# Mutating a minibinder against a DUF2846 protein

The target is a DUF2846 domain-containing protein from Gammaproteobacteria, and the sequence used here may be just one domain of it.

Target sequence: MKIIAILLFPLFLTGCYTQTSVKEMIKDTENYQTPYLTSADKGLIYVVRPSSLYGIFKYNVFLDGQSDANQIGYTRGNQYIYFYVEPGQHTVTSTAENTSNVTFDIKAGETQYLIQDASFGFLFGRNSLDKLNPVEGKYYIKHTKLGTLNQASPQ

The binder is a 77-residue minibinder with three helices.

Starting design: DDDESEAERARRFREFFRRHERQFARDGSAFEQTPEAQAIRAEFLANLPEDDEDELEAHTARTLERMAELRERLEAQ

The site on the target is made mostly of loops. They present the hydrophobic side chains of Ile56, Phe57, Phe120, Phe122, Leu123 and Phe124, along with the charged Lys58, Arg76 and Glu97.

All structures and binding effects here are model predictions, and experiments might show something different. Each design adds one mutation to the working design, meaning the best so far, and is compared with it.

## 1. E32S

E32S, compared with the working design, is predicted to reduce affinity sharply. The binder's Glu32 sits in a loop and rests against the target's Phe122, close to the like charge of the target's Glu97. Serine removes that charge, yet the model can no longer place the binder with confidence. An apparent charge clash is not always worth removing.

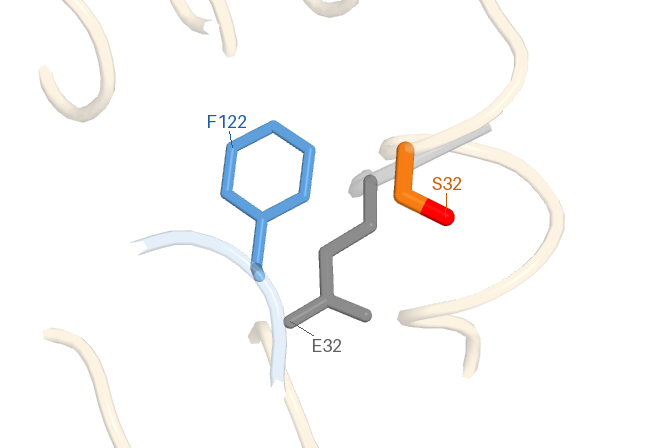
E32S beside the target's Phe122, with the old side chain in gray, the new one in orange and target residues in blue. Here and below, any dashes link polar atoms that lie close in one sampled model; the discussion ignores those that don't recur across predictions.

## 2. E32M

Our model estimates that E32M greatly diminishes binding. Methionine is long, uncharged and usually a good partner for an aromatic ring such as the target's Phe122, but again no reliable complex emerges. Length alone does not seem to replace glutamate, so the starting design stays.

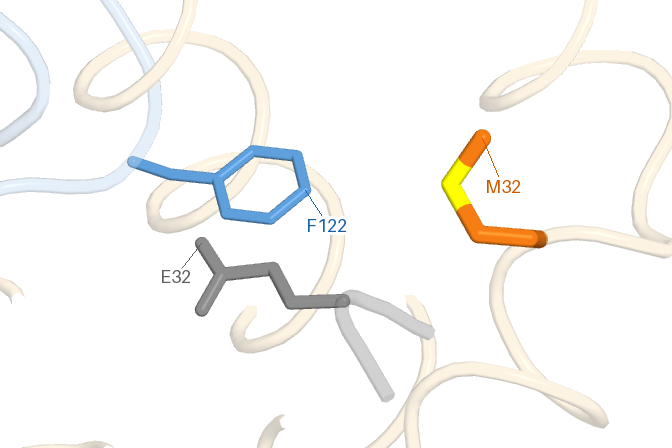
E32M, laid onto the earlier design's pose, near the target's Phe122.

## 3. F44I

In the F44I variant, predicted recognition of the target is far poorer than in the working design. The binder's Phe44, in helix 2, lies against the target's Phe57 and Leu123. With isoleucine, the binding arrangement becomes uncertain. A shorter, branched side chain may be unable to span these residues as a flat ring does.

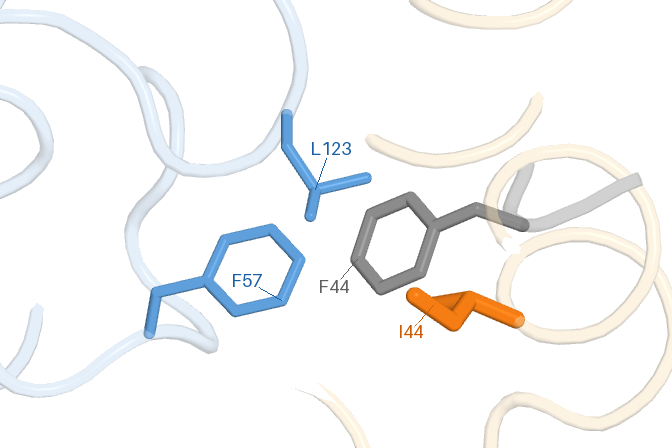
F44I with the target's Phe57 and Leu123.

## 4. L48V

For L48V, the computed call is no real difference. Leu48, in a binder loop, contacts the target's Phe57, whereas the smaller valine only grazes the target's Ile56. The leucine contact appears dispensable, but with nothing gained, the mutation is not kept.

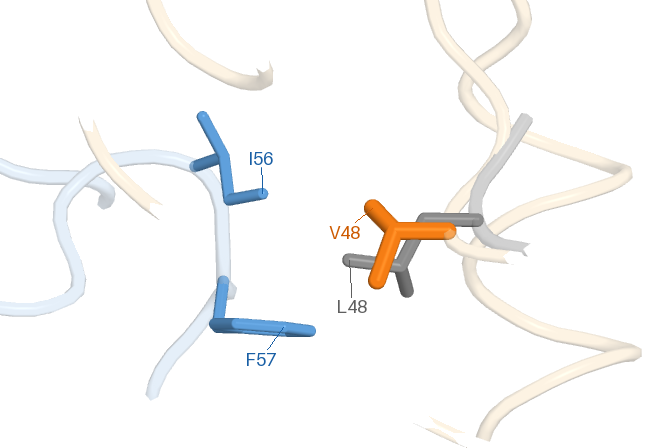
L48V near the target's Ile56 and Phe57.

## 5. R12E

Applied to this binder, R12E is predicted to be roughly neutral for binding. The mutation reverses a charge in helix 1, but neither arginine nor glutamate makes lasting contact with the target, which probably explains the indifference. The working design is unchanged.

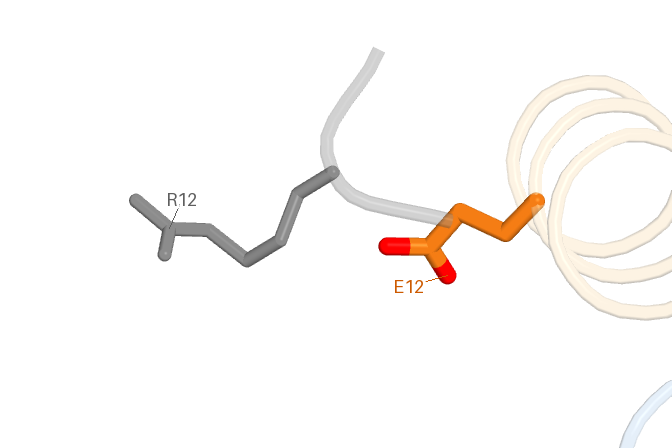
R12E, with the old binder laid onto the new pose and no target residue close enough to draw.

## 6. E4F

E4F is predicted to leave affinity about where it is. Position 4 lies in the loop at the binder's N-terminus, and neither glutamate nor phenylalanine engages the target steadily. The binder shifts its pose, but a ring with no regular partner seems to add little. Glutamate stays.

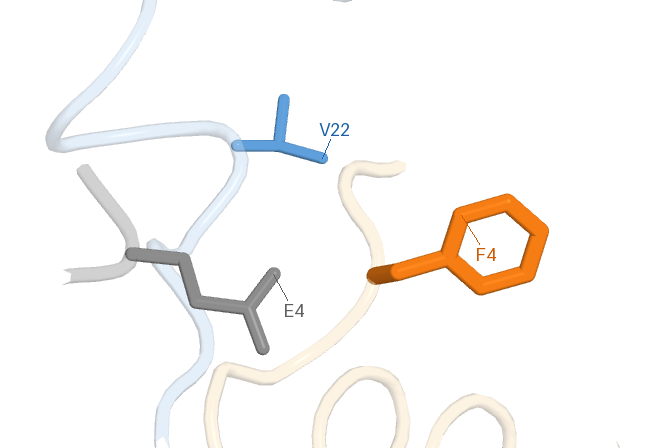
E4F near the target's Val22, with the old binder laid onto the new pose.

## 7. L64W

Our model estimates that L64W boosts binding. In helix 3, the binder's Leu64 touches only the target's Phe124, while tryptophan also reaches the target's Glu97 and Leu123. Its broad indole ring plausibly covers more of this largely hydrophobic patch.

Elsewhere, the binder's Glu6 gains a salt bridge with the target's Arg76. The binder's Arg41 loses its hydrogen bond to the backbone of the target's Phe122, and the binder's Leu48 and Met67 lose packing contacts. Even so, this becomes the working design.

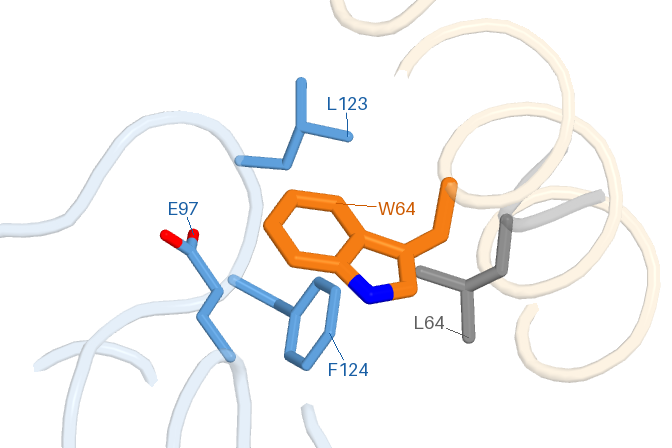
L64W with the target's Glu97, Leu123 and Phe124.

## 8. E32G

In the E32G variant, predicted recognition is poorer than in the working design. Glycine has no side chain and hardly meets the target's Phe122, while the binder's Leu56 loses its hold on the target's Ile56 and Phe57. The binder's Arg41 regains its backbone hydrogen bond, which is not enough. Serine, methionine and glycine all fall short of glutamate, perhaps because it both packs and helps shape its loop.

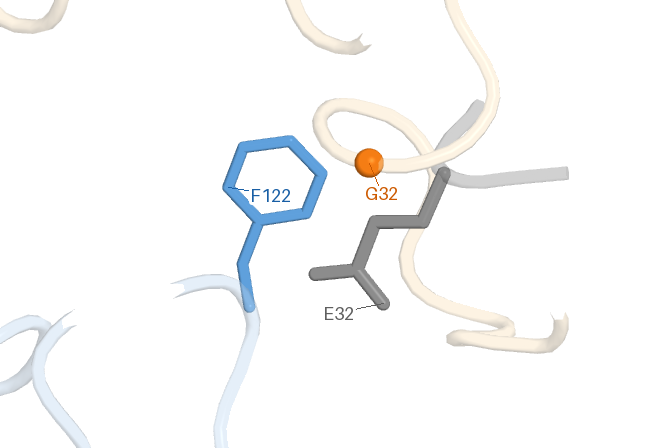
E32G beside the target's Phe122.

## 9. W64F

The computed call on W64F is worse. Phenylalanine keeps the contacts with the target's Glu97 and Phe124 but misses its Leu123, and new packing along the binder's helix 1 does not compensate. Leucine also misses that residue, suggesting that tryptophan's reach matters beyond simply being aromatic. Trp64 stays.

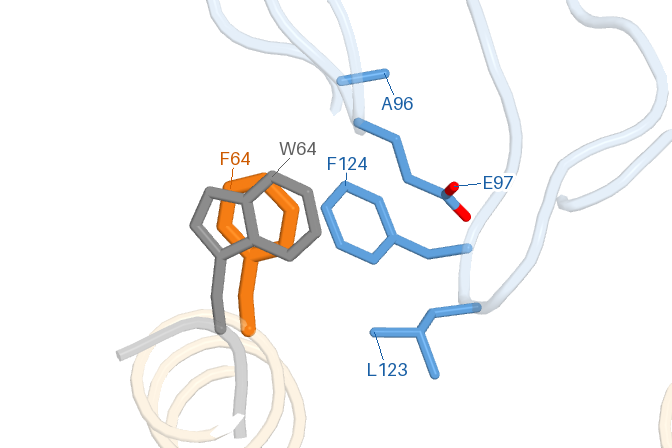
W64F with the target's Ala96, Glu97, Leu123 and Phe124.

## 10. T63H

T63H is predicted to be strongly detrimental to binding. The binder's Thr63, in helix 3, nestles against the target's Leu123. With histidine, the model finds no convincing placement for the binder. The larger polar ring may fit badly beside this hydrophobic side chain.

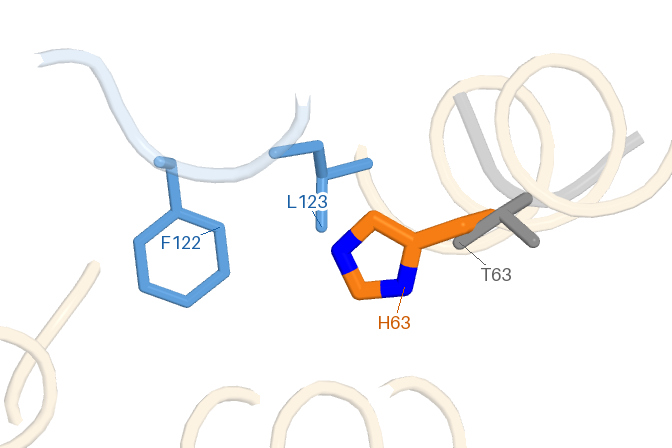
T63H, laid onto the earlier design's pose, near the target's Phe122 and Leu123.

## 11. D2Y

D2Y, compared with the working design, is predicted to roughly preserve affinity. Asp2, in the binder's N-terminal loop, touches the target's Lys145, while tyrosine finds no stable partner. That contact seems to count for little, and the mutation is not adopted.

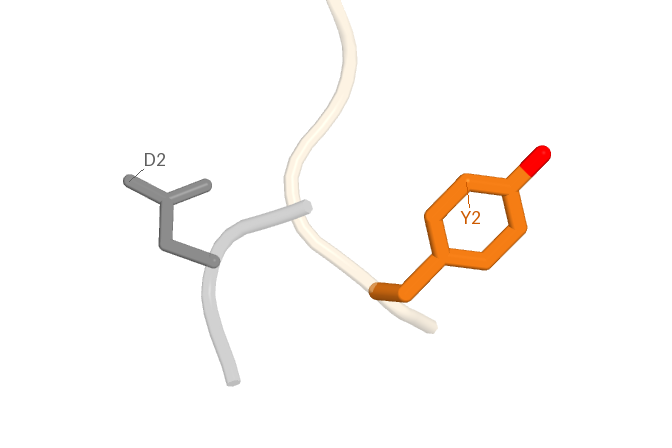
D2Y, with the old binder laid onto the new pose and no target residue within drawing range.

## 12. R9L

Our model estimates that R9L strengthens binding. At this position in helix 1, both arginine and leucine lean on the target's Ile56. Leucine probably suits that nonpolar neighbour better, since it packs without bringing a charge along. The binder's Glu53 also gains a salt bridge with the target's Lys58, while the binder's Asp2 leaves the target's Lys145. The working design now carries L64W and R9L.

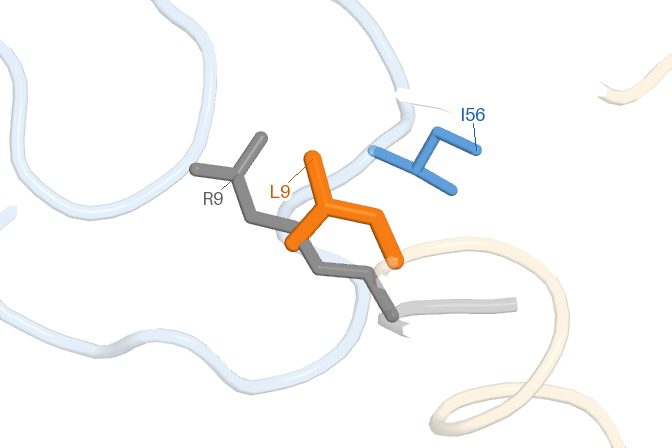
R9L against the target's Ile56.

## 13. T60F

In the T60F variant, predicted recognition is much poorer than in the working design. The binder's Thr60, in helix 3, sits against the target's Phe124. Phenylalanine might look like a natural partner, but the modelled complex becomes unreliable. As at binder position 63, there may be too little room for a ring.

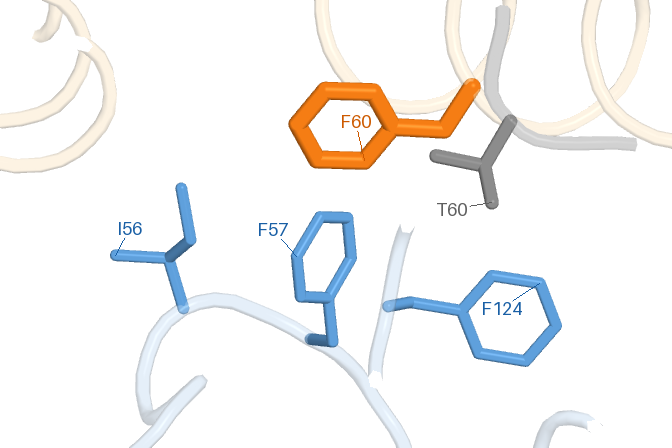
T60F with the target's Ile56, Phe57 and Phe124.

## 14. F13M

For F13M, the computed call is worse. The binder's Phe13, in helix 1, contacts the target's Tyr54 and Phe57, and methionine does too. A flexible chain may match these aromatic residues less well than a rigid ring. Despite some new contacts elsewhere, salt bridges also disappear, from the binder's Asp3 to the target's Lys145 and from the binder's Glu53 to the target's Lys58. Phenylalanine stays.

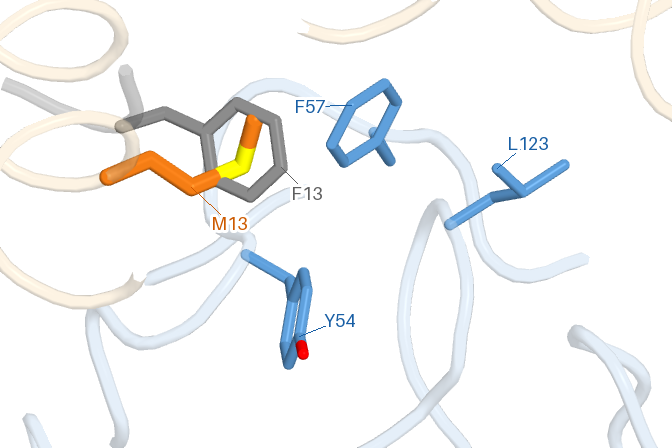
F13M with the target's Tyr54, Phe57 and Leu123.

## 15. E53L

Applied to this binder, E53L is predicted to be very harmful to binding. The binder's Glu53, in helix 3, forms salt bridges with the target's Lys58 and Arg76 and a hydrogen bond with its Tyr74. Leucine can make none of these, and the model loses confidence in the complex. This positive patch appears to need an acidic partner.

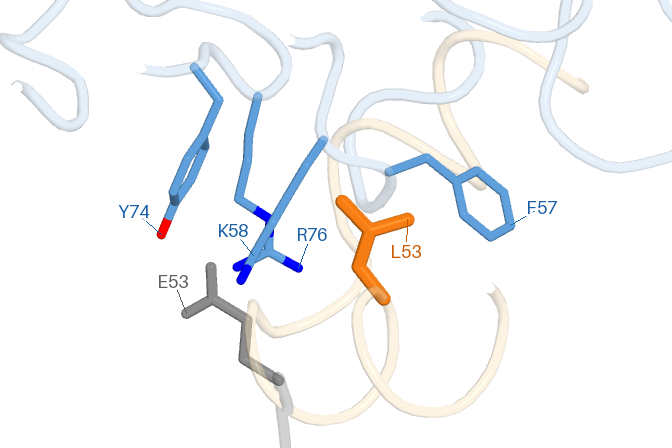
E53L, laid onto the earlier design's pose, with the target's Phe57, Lys58, Tyr74 and Arg76.

## 16. H20D

H20D is predicted to reduce affinity. The binder's His20, in helix 1, packs against the target's Phe120. Aspartate still touches it, but a small charged group is probably a poorer partner for the ring. The pose shifts, moving the binder's Phe24 from the target's Phe120 to its Phe122, and the binder's Asp3 and Glu6 lose their salt bridges. Histidine is retained.

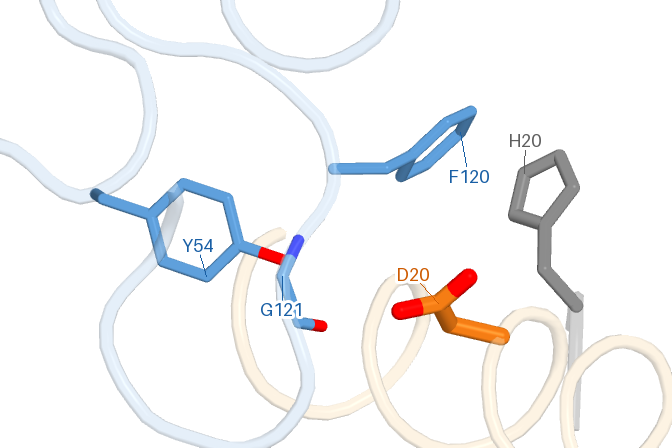
H20D near the target's Tyr54, Phe120 and Gly121, with the old binder laid onto the new pose.

## 17. R41K

Our model estimates that R41K greatly diminishes binding. The binder's Arg41, in helix 2, lies across the target's Phe122 and Leu123. Lysine keeps both contacts and adds a hydrogen bond to the Phe122 backbone, and the binder's Met67 regains the target's Leu123. The contacts do not explain the drop, and arginine stays.

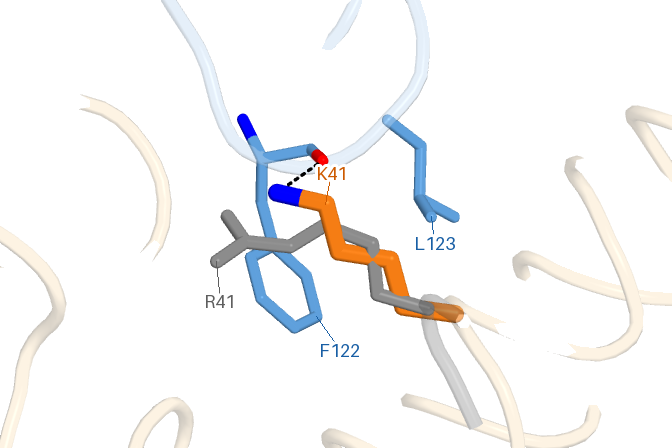
R41K with the target's Phe122 and Leu123.

## 18. E57Q

In the E57Q variant, predicted recognition is improved over the working design. The binder's Glu57, in helix 3, forms a salt bridge with the target's Lys58. Glutamine gives that up but hydrogen-bonds to the backbone of the target's Ile56 and Lys58, and packs against its Phe57 and Lys58. An amide can donate as well as accept hydrogen bonds, which likely suits this loop's backbone better than a carboxylate does.

The binder's Thr60 also gains contact with the target's Phe57, while the binder's Glu53 lets go of the target's Lys58. E57Q joins the working design.

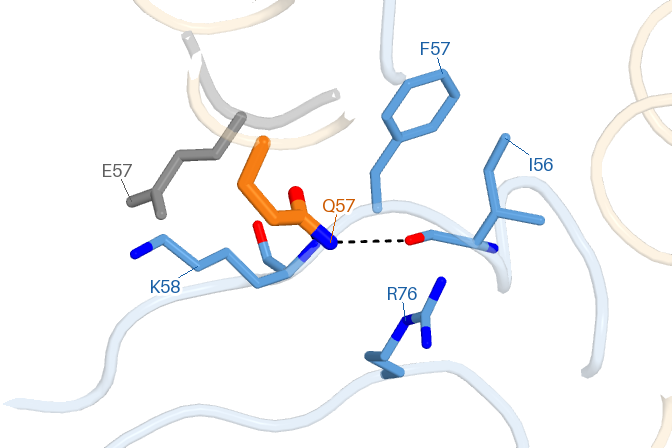
E57Q with the target's Ile56, Phe57, Lys58 and Arg76.

## 19. F24Q

The computed call on F24Q is little or no difference. The binder's Phe24, in helix 1, packs against the target's Phe120, whereas glutamine hydrogen-bonds to the target's Tyr54. The binder's Arg41 also recovers its backbone hydrogen bond. These changes may roughly cancel, and the mutation is not kept.

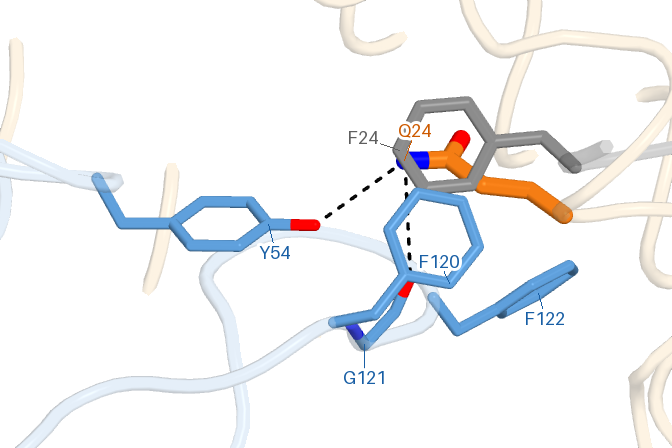
F24Q with the target's Tyr54, Phe120, Gly121 and Phe122.

## The final design

The best design carries R9L, E57Q and L64W. It is predicted to bind far better than the starting design, and the model is confident of its interface.

Final design: DDDESEAELARRFREFFRRHERQFARDGSAFEQTPEAQAIRAEFLANLPEDDEDELQAHTARTWERMAELRERLEAQ

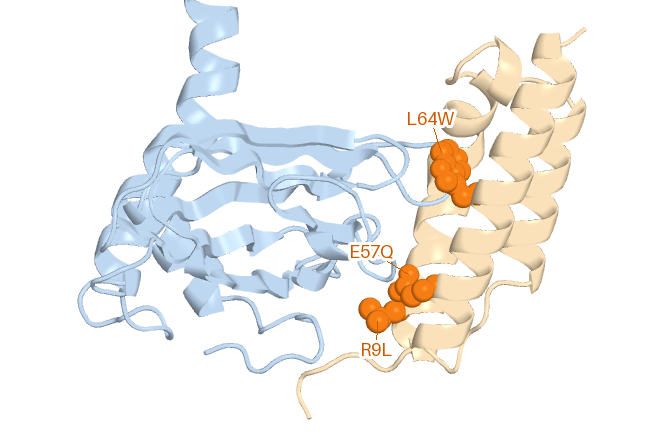
The final complex, with the target in pale blue, the binder in pale orange and side chains that differ from the start as orange spheres.

## What this target wants from a binder

The predictions favor well-fitted hydrophobic cover for the target's loops. That means tryptophan at binder position 64 over the target's Leu123 and Phe124, leucine at 9 against its Ile56, and phenylalanines at 13 and 44 against its Phe57. The compact threonines at binder positions 60 and 63 are favored over the rings tried there.

For polar contacts, the predictions favor the binder's Glu53 facing the target's Arg76 and Tyr74, and a glutamine at binder position 57 that bonds to the target's loop backbone. They also favor keeping the binder's His20 against the target's Phe120, and the binder's Glu32 and Arg41 against the target's Phe122, although the reasons for the last two are unclear.

Binder positions 2, 4, 12, 24 and 48 tolerate the mutations tried, with no predicted gain. The changes to avoid are shrinking the key aromatic side chains, crowding the threonines and removing the acid at binder position 53. An extra hydrogen bond or a relieved charge clash does not by itself mean better predicted binding.